The target is a dinitrogenase iron-molybdenum cofactor biosynthesis protein.

Target sequence: MKIGISSTGKDLTATVDQRFGRCPYFLMVDTDTMHTTAVANRQAQAGGGAGIQAAQELANAGVHAVISGNVGPNAFRTLQAAGIEIITGVSGTAAEAVEQYQKGRLSSSQKPSVDSHHGARTEER

Starting minibinder: RREIPIEQIRSIVPLGDHFTVTFEDPDGRSSLLARETPDGATLLAADDPLSRERAEEVARFALRALRRQ

Folding the sequences together gives this model.
Amino acid sequence: MKIGISSTGKDLTATVDQRFGRCPYFLMVDTDTMHTTAVANRQAQAGGGAGIQAAQELANAGVHAVISGNVGPNAFRTLQAAGIEIITGVSGTAAEAVEQYQKGRLSSSQKPSVDSHHGARTEER
Amino acid sequence: RREIPIEQIRSIVPLGDHFTVTFEDPDGRSSLLARETPDGATLLAADDPLSRERAEEVARFALRALRRQ
């Protein structure tokens, strides 16, 4: 199974980044082999709209789950549409996050990391 | 009805009954998420600077392109 981890660096010793759409790297981890590839996030320095674009790139890469600190509402909806499990509120190293994921100790998040009930788009949920 | 000045669609990516569109104009790259329905496309998310009306028009255009596949 392939998972994507928002990361501050290029390997599993790096910290889980608290920003899904603007983290510097995504770590793609095959949980069966532990083979890990670091992919630079092209959206890290984008002006706007980083969340949907980052989520699309992870869906294209074939990930089954995403581990991050925060996932905004646009990214969240895109990951859900792709059928990707979304795990937020994670800290510590990426290696620790993978271990907790494999042990079944991380739960899917049911809400984005910002209050999406505020404003004109609340009925879209 | 105002026409969409769609200069460049970079990608249309199907995601089950949803799809994403990435497009560029002189002001930069924008993205949206929409759901295909029998009657058309429903916009679910778009970048903040992108108006809802423009996003809905782009989503409808992208859906027609998907249906030509």

Every structure and outcome here is computed, and nothing rests on a binding measurement.

## Candidate 1

The binder first receives Arg29Asn + Ser31Tyr + Ala45Asp. Its Arg29 hydrogen-bonds to target Gln43 and Gln53, Ser31 meets target Ile52 and Gln53, and Ala45 rests against target Asn74. The result is a large predicted loss, with no reliable binding pose. Tyrosine may overcrowd the serine's site, though any of the changes could be responsible.

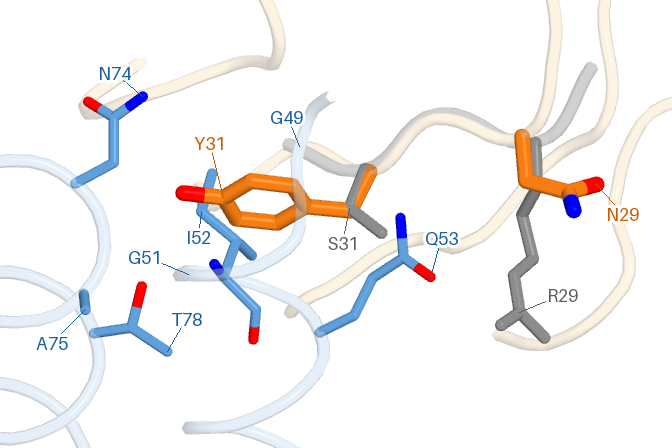
Ser31Tyr and Arg29Asn, overlaid on the parent pose near target Ile52 and Gln53, with old side chains gray, new ones orange and target residues blue. These views use one predicted model apiece and draw its polar contacts as dashes; a bond that most other predictions lack is treated as absent in the text.

## Candidate 2

Ser31Leu + Leu44Lys + Arg52Trp replaces a serine hydrogen-bonded to target Gln53, a leucine whose backbone bonds to target Arg77, and an arginine without lasting contacts. This is expected to be a much weaker binder, and its placement is uncertain. Losing the hydroxyl may hurt, as may putting lysine near the positive Arg77.

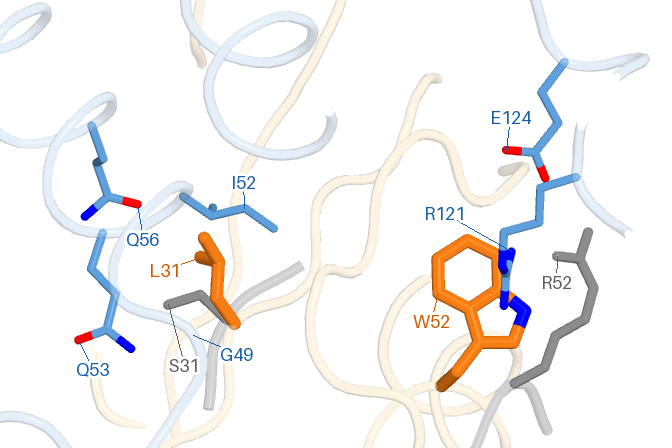
Ser31Leu and Arg52Trp, overlaid on the parent pose, with target Ile52, Gln53 and Arg121.

## Candidate 3

In Leu32Ile + Leu33Glu + Leu44Ala, binder Leu32 only grazes target Ile52, Leu33 lies against target Arg77 and Thr78, and Leu44 has its backbone bond. Predicted binding is sharply reduced, and no clear pose emerges. A carboxylate may be a poor substitute for Leu33's nonpolar surface, even beside an arginine.

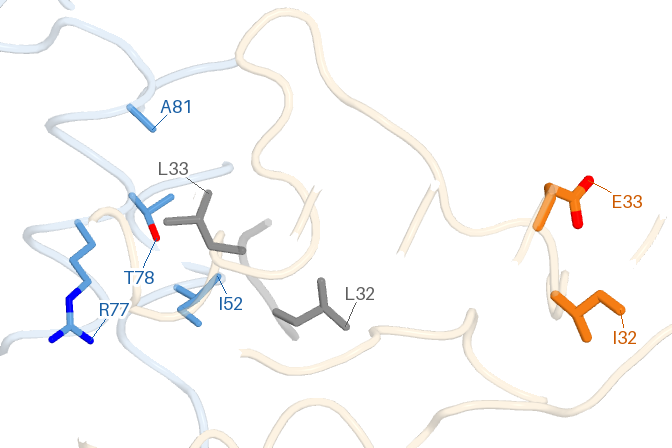
Leu33Glu and Leu32Ile, overlaid on the parent pose near target Arg77 and Thr78.

## Candidate 4

Leu15Thr shortens a side chain that touches target Ala82. Predicted binding is essentially unchanged. Threonine still reaches Ala82, which may explain the tolerance, although binder Ser11 loses its hydrogen bond to target Gln56. The starting design remains the parent sequence.

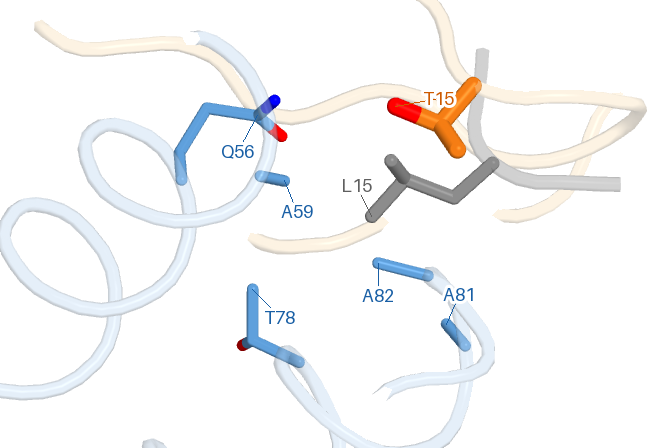
Leu15Thr near target Ala81 and Ala82.

## Candidate 5

Val13Phe + Leu32Tyr + Leu33Gln alters the binder's contact with target Gln56, its light touch on Ile52 and its packing against Arg77 and Thr78. The candidate comes out far behind in the prediction, with no dependable pose. A polar residue at 33 is again suspect, but so are two bulky new rings.

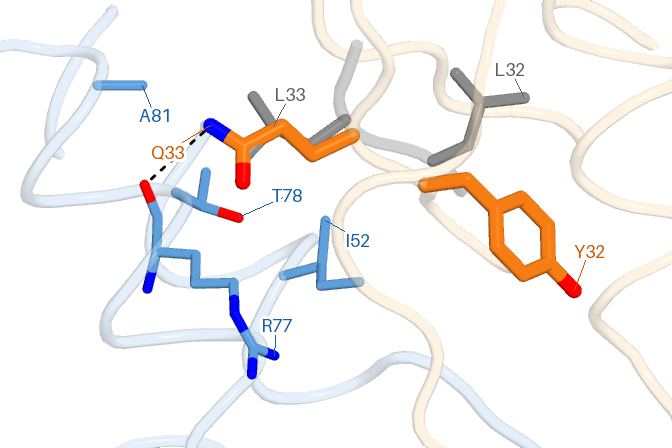
Leu33Gln and Leu32Tyr near target Ile52, Arg77 and Thr78.

## Candidate 6

Leu33Ala trims the leucine lying across target Arg77 and Thr78 to a methyl group. It is computed to be unfavorable, and the pose becomes uncertain. This single change isolates position 33, suggesting that the leucine's nonpolar bulk helps seat the binder on that target helix.

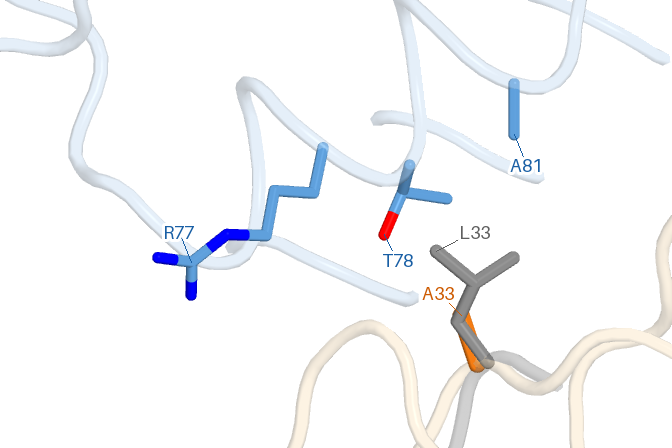
Leu33Ala with target Arg77, Thr78 and Ala81.

## Candidate 7

Next is Thr22Asp + Ser31Asp + Asp47Ile. Binder Thr22 brushes target Gln53 and Gln56, Ser31 meets Ile52 and Gln53, and Asp47 sits against target Gly49. Predicted binding drops steeply, leaving no trustworthy pose. Burying two new carboxylates could be costly, although their effect cannot be separated from the isoleucine's.

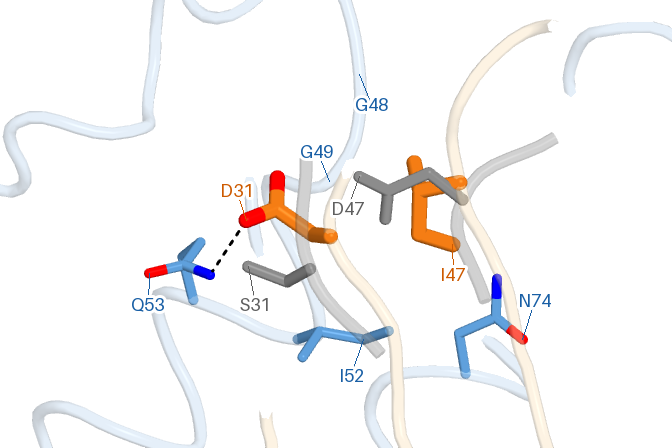
Asp47Ile and Ser31Asp near target Gly49, Ile52 and Gln53.

## Candidate 8

Ser11Tyr + Ala45Tyr + Asp47His puts rings at binder positions that contact target Gln56, Asn74 and Gly49, respectively. A weaker binder is expected, and the model cannot place it with confidence. These sites may lack room for so much added volume.

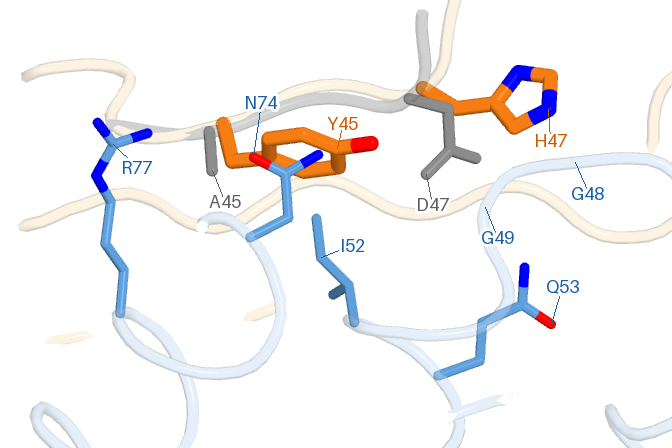
Ala45Tyr and Asp47His, overlaid on the parent pose near target Gly49 and Asn74.

## Candidate 9

Ala46Tyr changes a residue whose backbone hydrogen-bonds to target Asn74. It comes out ahead in the prediction and becomes the parent sequence.

The backbone bond persists, and the new contacts arise elsewhere. Binder Thr20 leans on target Gln56, Thr22 hydrogen-bonds to target Gln53, and Arg29 pairs backbone to backbone with target Gly48, while Ser11 releases Gln56. The tyrosine may therefore act indirectly, by adjusting how the binder's sheet sits.

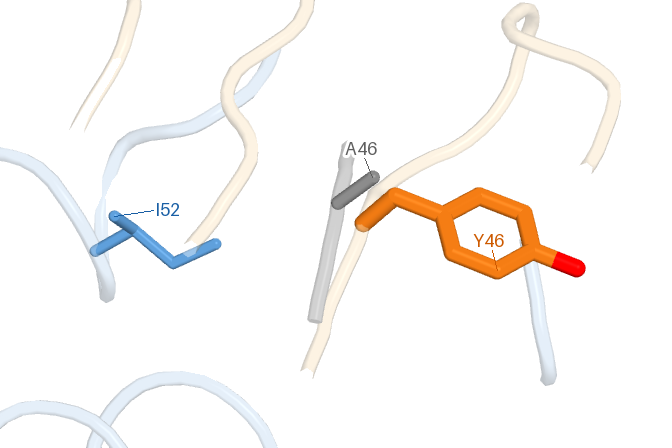
Ala46Tyr with target Ile52.

## Candidate 10

In Val13Arg + Pro26Glu + Asp48Glu, binder Val13 rests on target Gln56, Pro26 has no lasting contact, and Asp48 skims target Arg125. Predicted binding is improved, and all three changes are carried forward.

Arg13 keeps the Gln56 contact, hydrogen-bonds to target Gln53 and forms a salt bridge with target Glu57, though binder Thr20 stops packing against Gln56. Neither new glutamate engages the target steadily. The long, positive arginine is thus the likeliest contributor, but it is not tested alone.

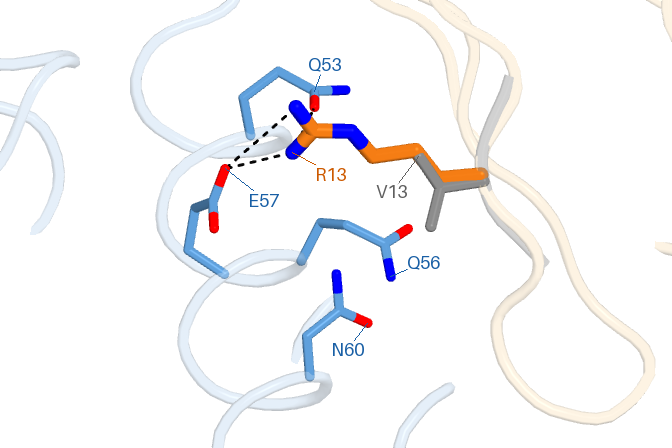
Val13Arg with target Gln53, Gln56 and Glu57.

## Candidate 11

Arg29Gln + Leu32Met + Leu44Met changes the backbone partner of target Gly48 and two leucines that, in this parent sequence, just graze target Ile52 and Arg77. The outcome is a predicted loss. Binder Gln29 retains the Gly48 bond, Met32 remains marginal, and Met44 gains a backbone bond to Arg77, so the contacts do not explain the decline.

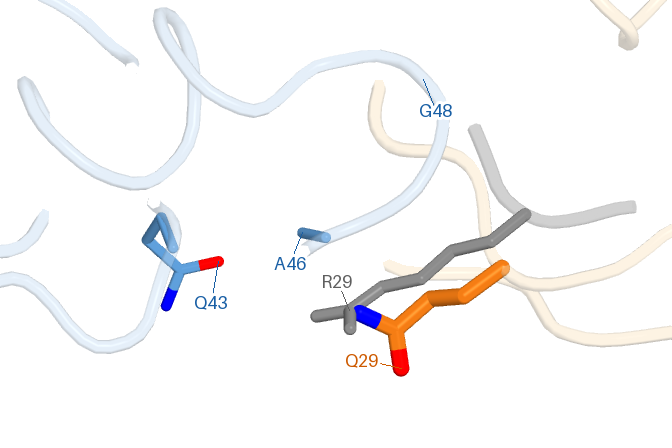
Arg29Gln near target Gln43 and Gly48.

## Candidate 12

Ser30Asn + Leu44Glu + Ala45Val involves binder residues lightly touching target Gly48 and Gly49, skimming Arg77, and resting on Asn74, respectively. The combination is computed to be strongly unfavorable.

Asn30 engages both glycines, Glu44 makes a backbone bond to Arg77, and Val45 meets target Ile52, Asn74 and Arg77. However, binder Arg13 and Thr20 lose their bonds to target Gln53, and Pro14 loses its backbone bond to target Gln56. Extra bulk on one side of the sheet may pry the other side away.

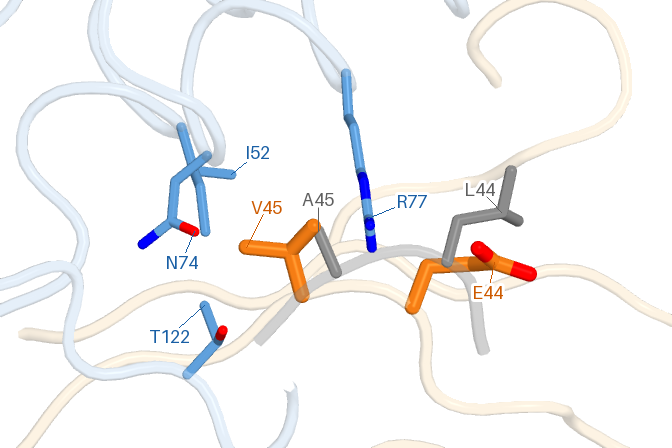
Ala45Val and Leu44Glu near target Ile52, Asn74 and Arg77.

## Candidate 13

Glu36Arg + Leu63Ala + Ala65Leu changes a strand residue and two helix residues, none in steady contact with the target. The candidate is expected to be a stronger binder and becomes the parent sequence.

The new residues also stay clear, but binder Ser31 regains its hydrogen bond to target Gln53, and Leu44 its backbone bond to target Arg77. A subtle shift in the binder's fold could account for this, with no single change identifiable as the cause.

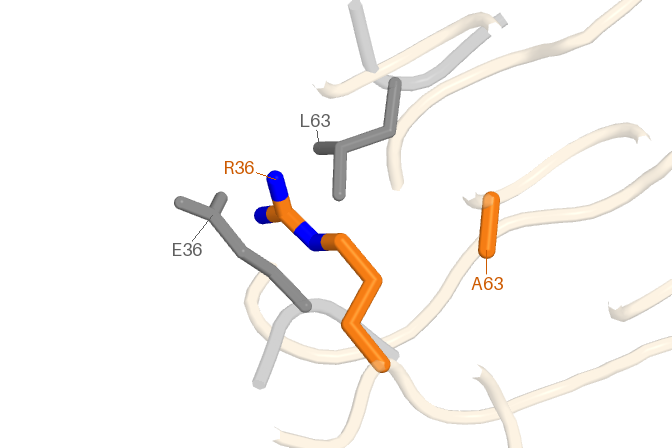
Glu36Arg and Leu63Ala, with no target residue close enough to show.

## Candidate 14

Arg29Thr shortens the residue whose backbone pairs with target Gly48. Predicted binding is reduced. That pairing survives, while binder Leu44 loses its bond to target Arg77. Since the asparagine and glutamine candidates also fall behind, arginine's length or charge may matter in a way these contacts do not reveal.

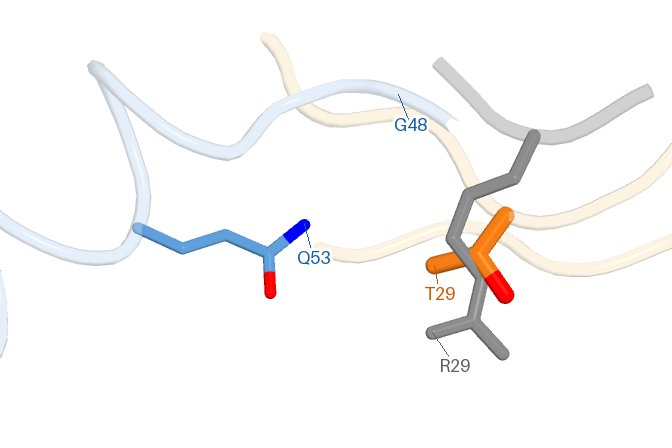
Arg29Thr with target Gly48 and Gln53.

## Candidate 15

Arg29Thr + Leu44Ile + Asp47Val alters the backbone partners of target Gly48 and Arg77, along with an aspartate now hydrogen-bonded to the backbone of target Gly49. A large predicted loss follows.

Thr29 keeps its bond, but Ile44 merely leans on Arg77, Val47 only packs against target Gly48, Gly49 and Asn74, and binder Thr20 releases target Gln53. The loss exceeds that of Arg29Thr alone, possibly because valine's side chain cannot accept a hydrogen bond.

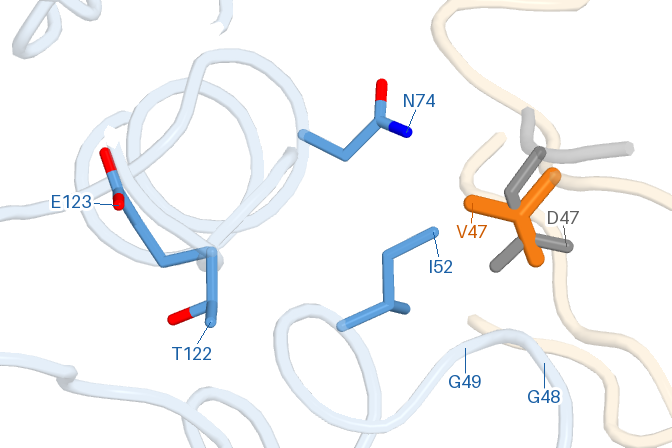
Asp47Val near target Gly48, Gly49 and Asn74.

## Candidate 16

In Arg13Thr + Val21Tyr + Leu33Gly, binder Arg13 engages target Gln53, Gln56 and Glu57, Val21 grazes Gln53, and Leu33 covers target Arg77, Thr78 and Ala81. This candidate falls far behind in the prediction and has no convincing pose. Removing both the salt bridge and the leucine probably weakens two anchors at once.

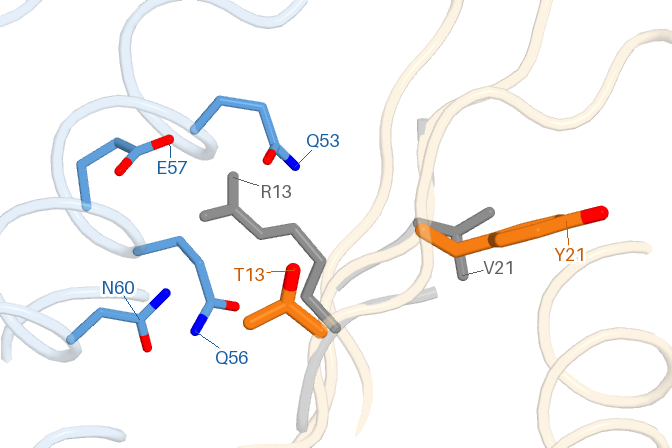
Arg13Thr and Val21Tyr, overlaid on the parent pose near target Gln53, Gln56 and Glu57.

## Candidate 17

Leu44Ile is tried alone, at the residue whose backbone bonds to target Arg77. Predicted binding stays about the same, and the parent sequence is retained. Isoleucine trades the bond for packing against Arg77, suggesting that this bond is replaceable.

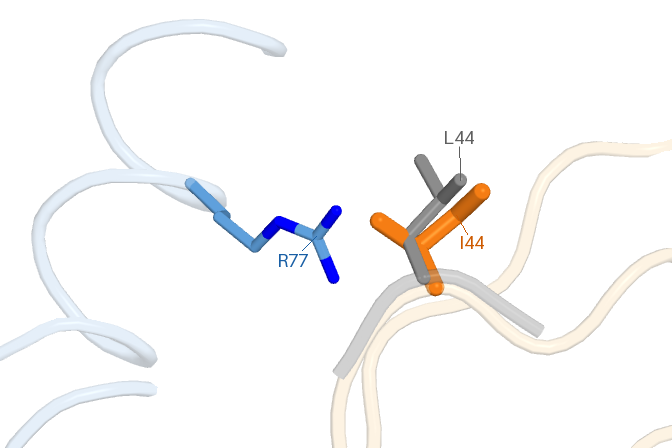
Leu44Ile beside target Arg77.

## Candidate 18

Leu44Pro changes the same backbone partner of target Arg77. A much weaker binder is expected, with no well-defined pose. Because isoleucine tolerates losing the bond, the likelier problem is that proline, with its rigid ring and missing backbone NH, distorts the strand.

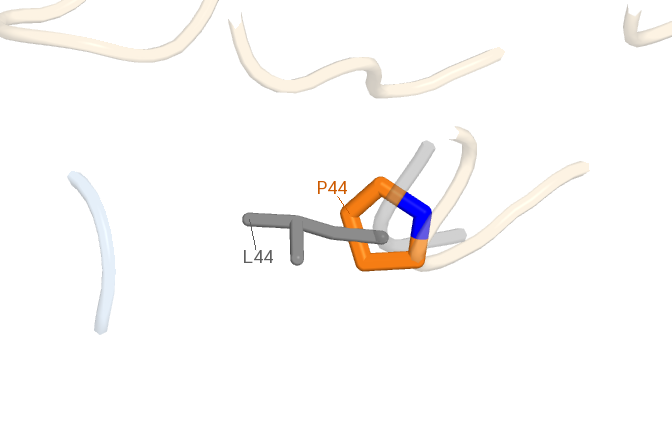
Leu44Pro, with no target residue close enough to show.

## The resulting design

The best design is candidate 13, carrying Val13Arg + Pro26Glu + Glu36Arg + Ala46Tyr + Asp48Glu + Leu63Ala + Ala65Leu. It comes out far ahead of the start in the prediction, with a confidently modelled interface.

Final sequence: RREIPIEQIRSIRPLGDHFTVTFEDEDGRSSLLARRTPDGATLLAYDEPLSRERAEEVARFAARLLRRQ

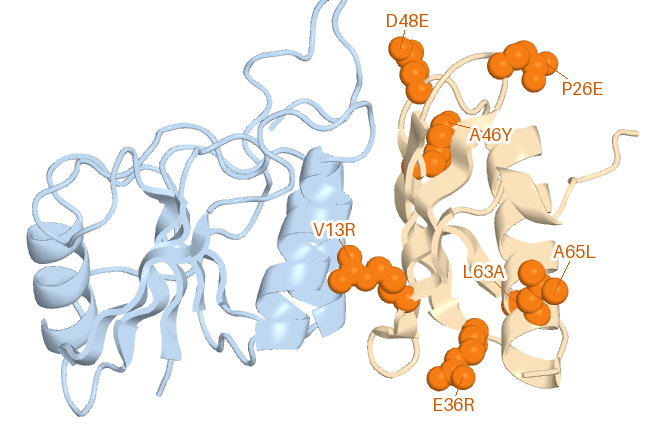
The final complex, with the target pale blue, the binder pale orange and side chains that differ from the start as orange spheres.

The predictions favor a binder sheet laid across two target helices and the loop containing Gly48 and Gly49. Target Gln53, Gln56 and Glu57 suit a long, positive residue at binder position 13, supported by small hydroxyl side chains at 20, 22 and 31. Target Arg77, Thr78 and Ala81 call for nonpolar bulk, supplied by Leu33, while target Ala82 accepts leucine or threonine at 15.

Near the loop and target Asn74, the models prefer binder Arg29, Tyr46, a small residue at 45 and a hydrogen-bond acceptor at 47. Position 44 takes leucine or isoleucine. The clearest things to avoid are proline at 44, alanine at 33 and threonine at 29. Combined changes also argue, less firmly, against bulk or charge at 31 and 45, and against gaining local contacts at the expense of the hydrogen bonds around target Gln53.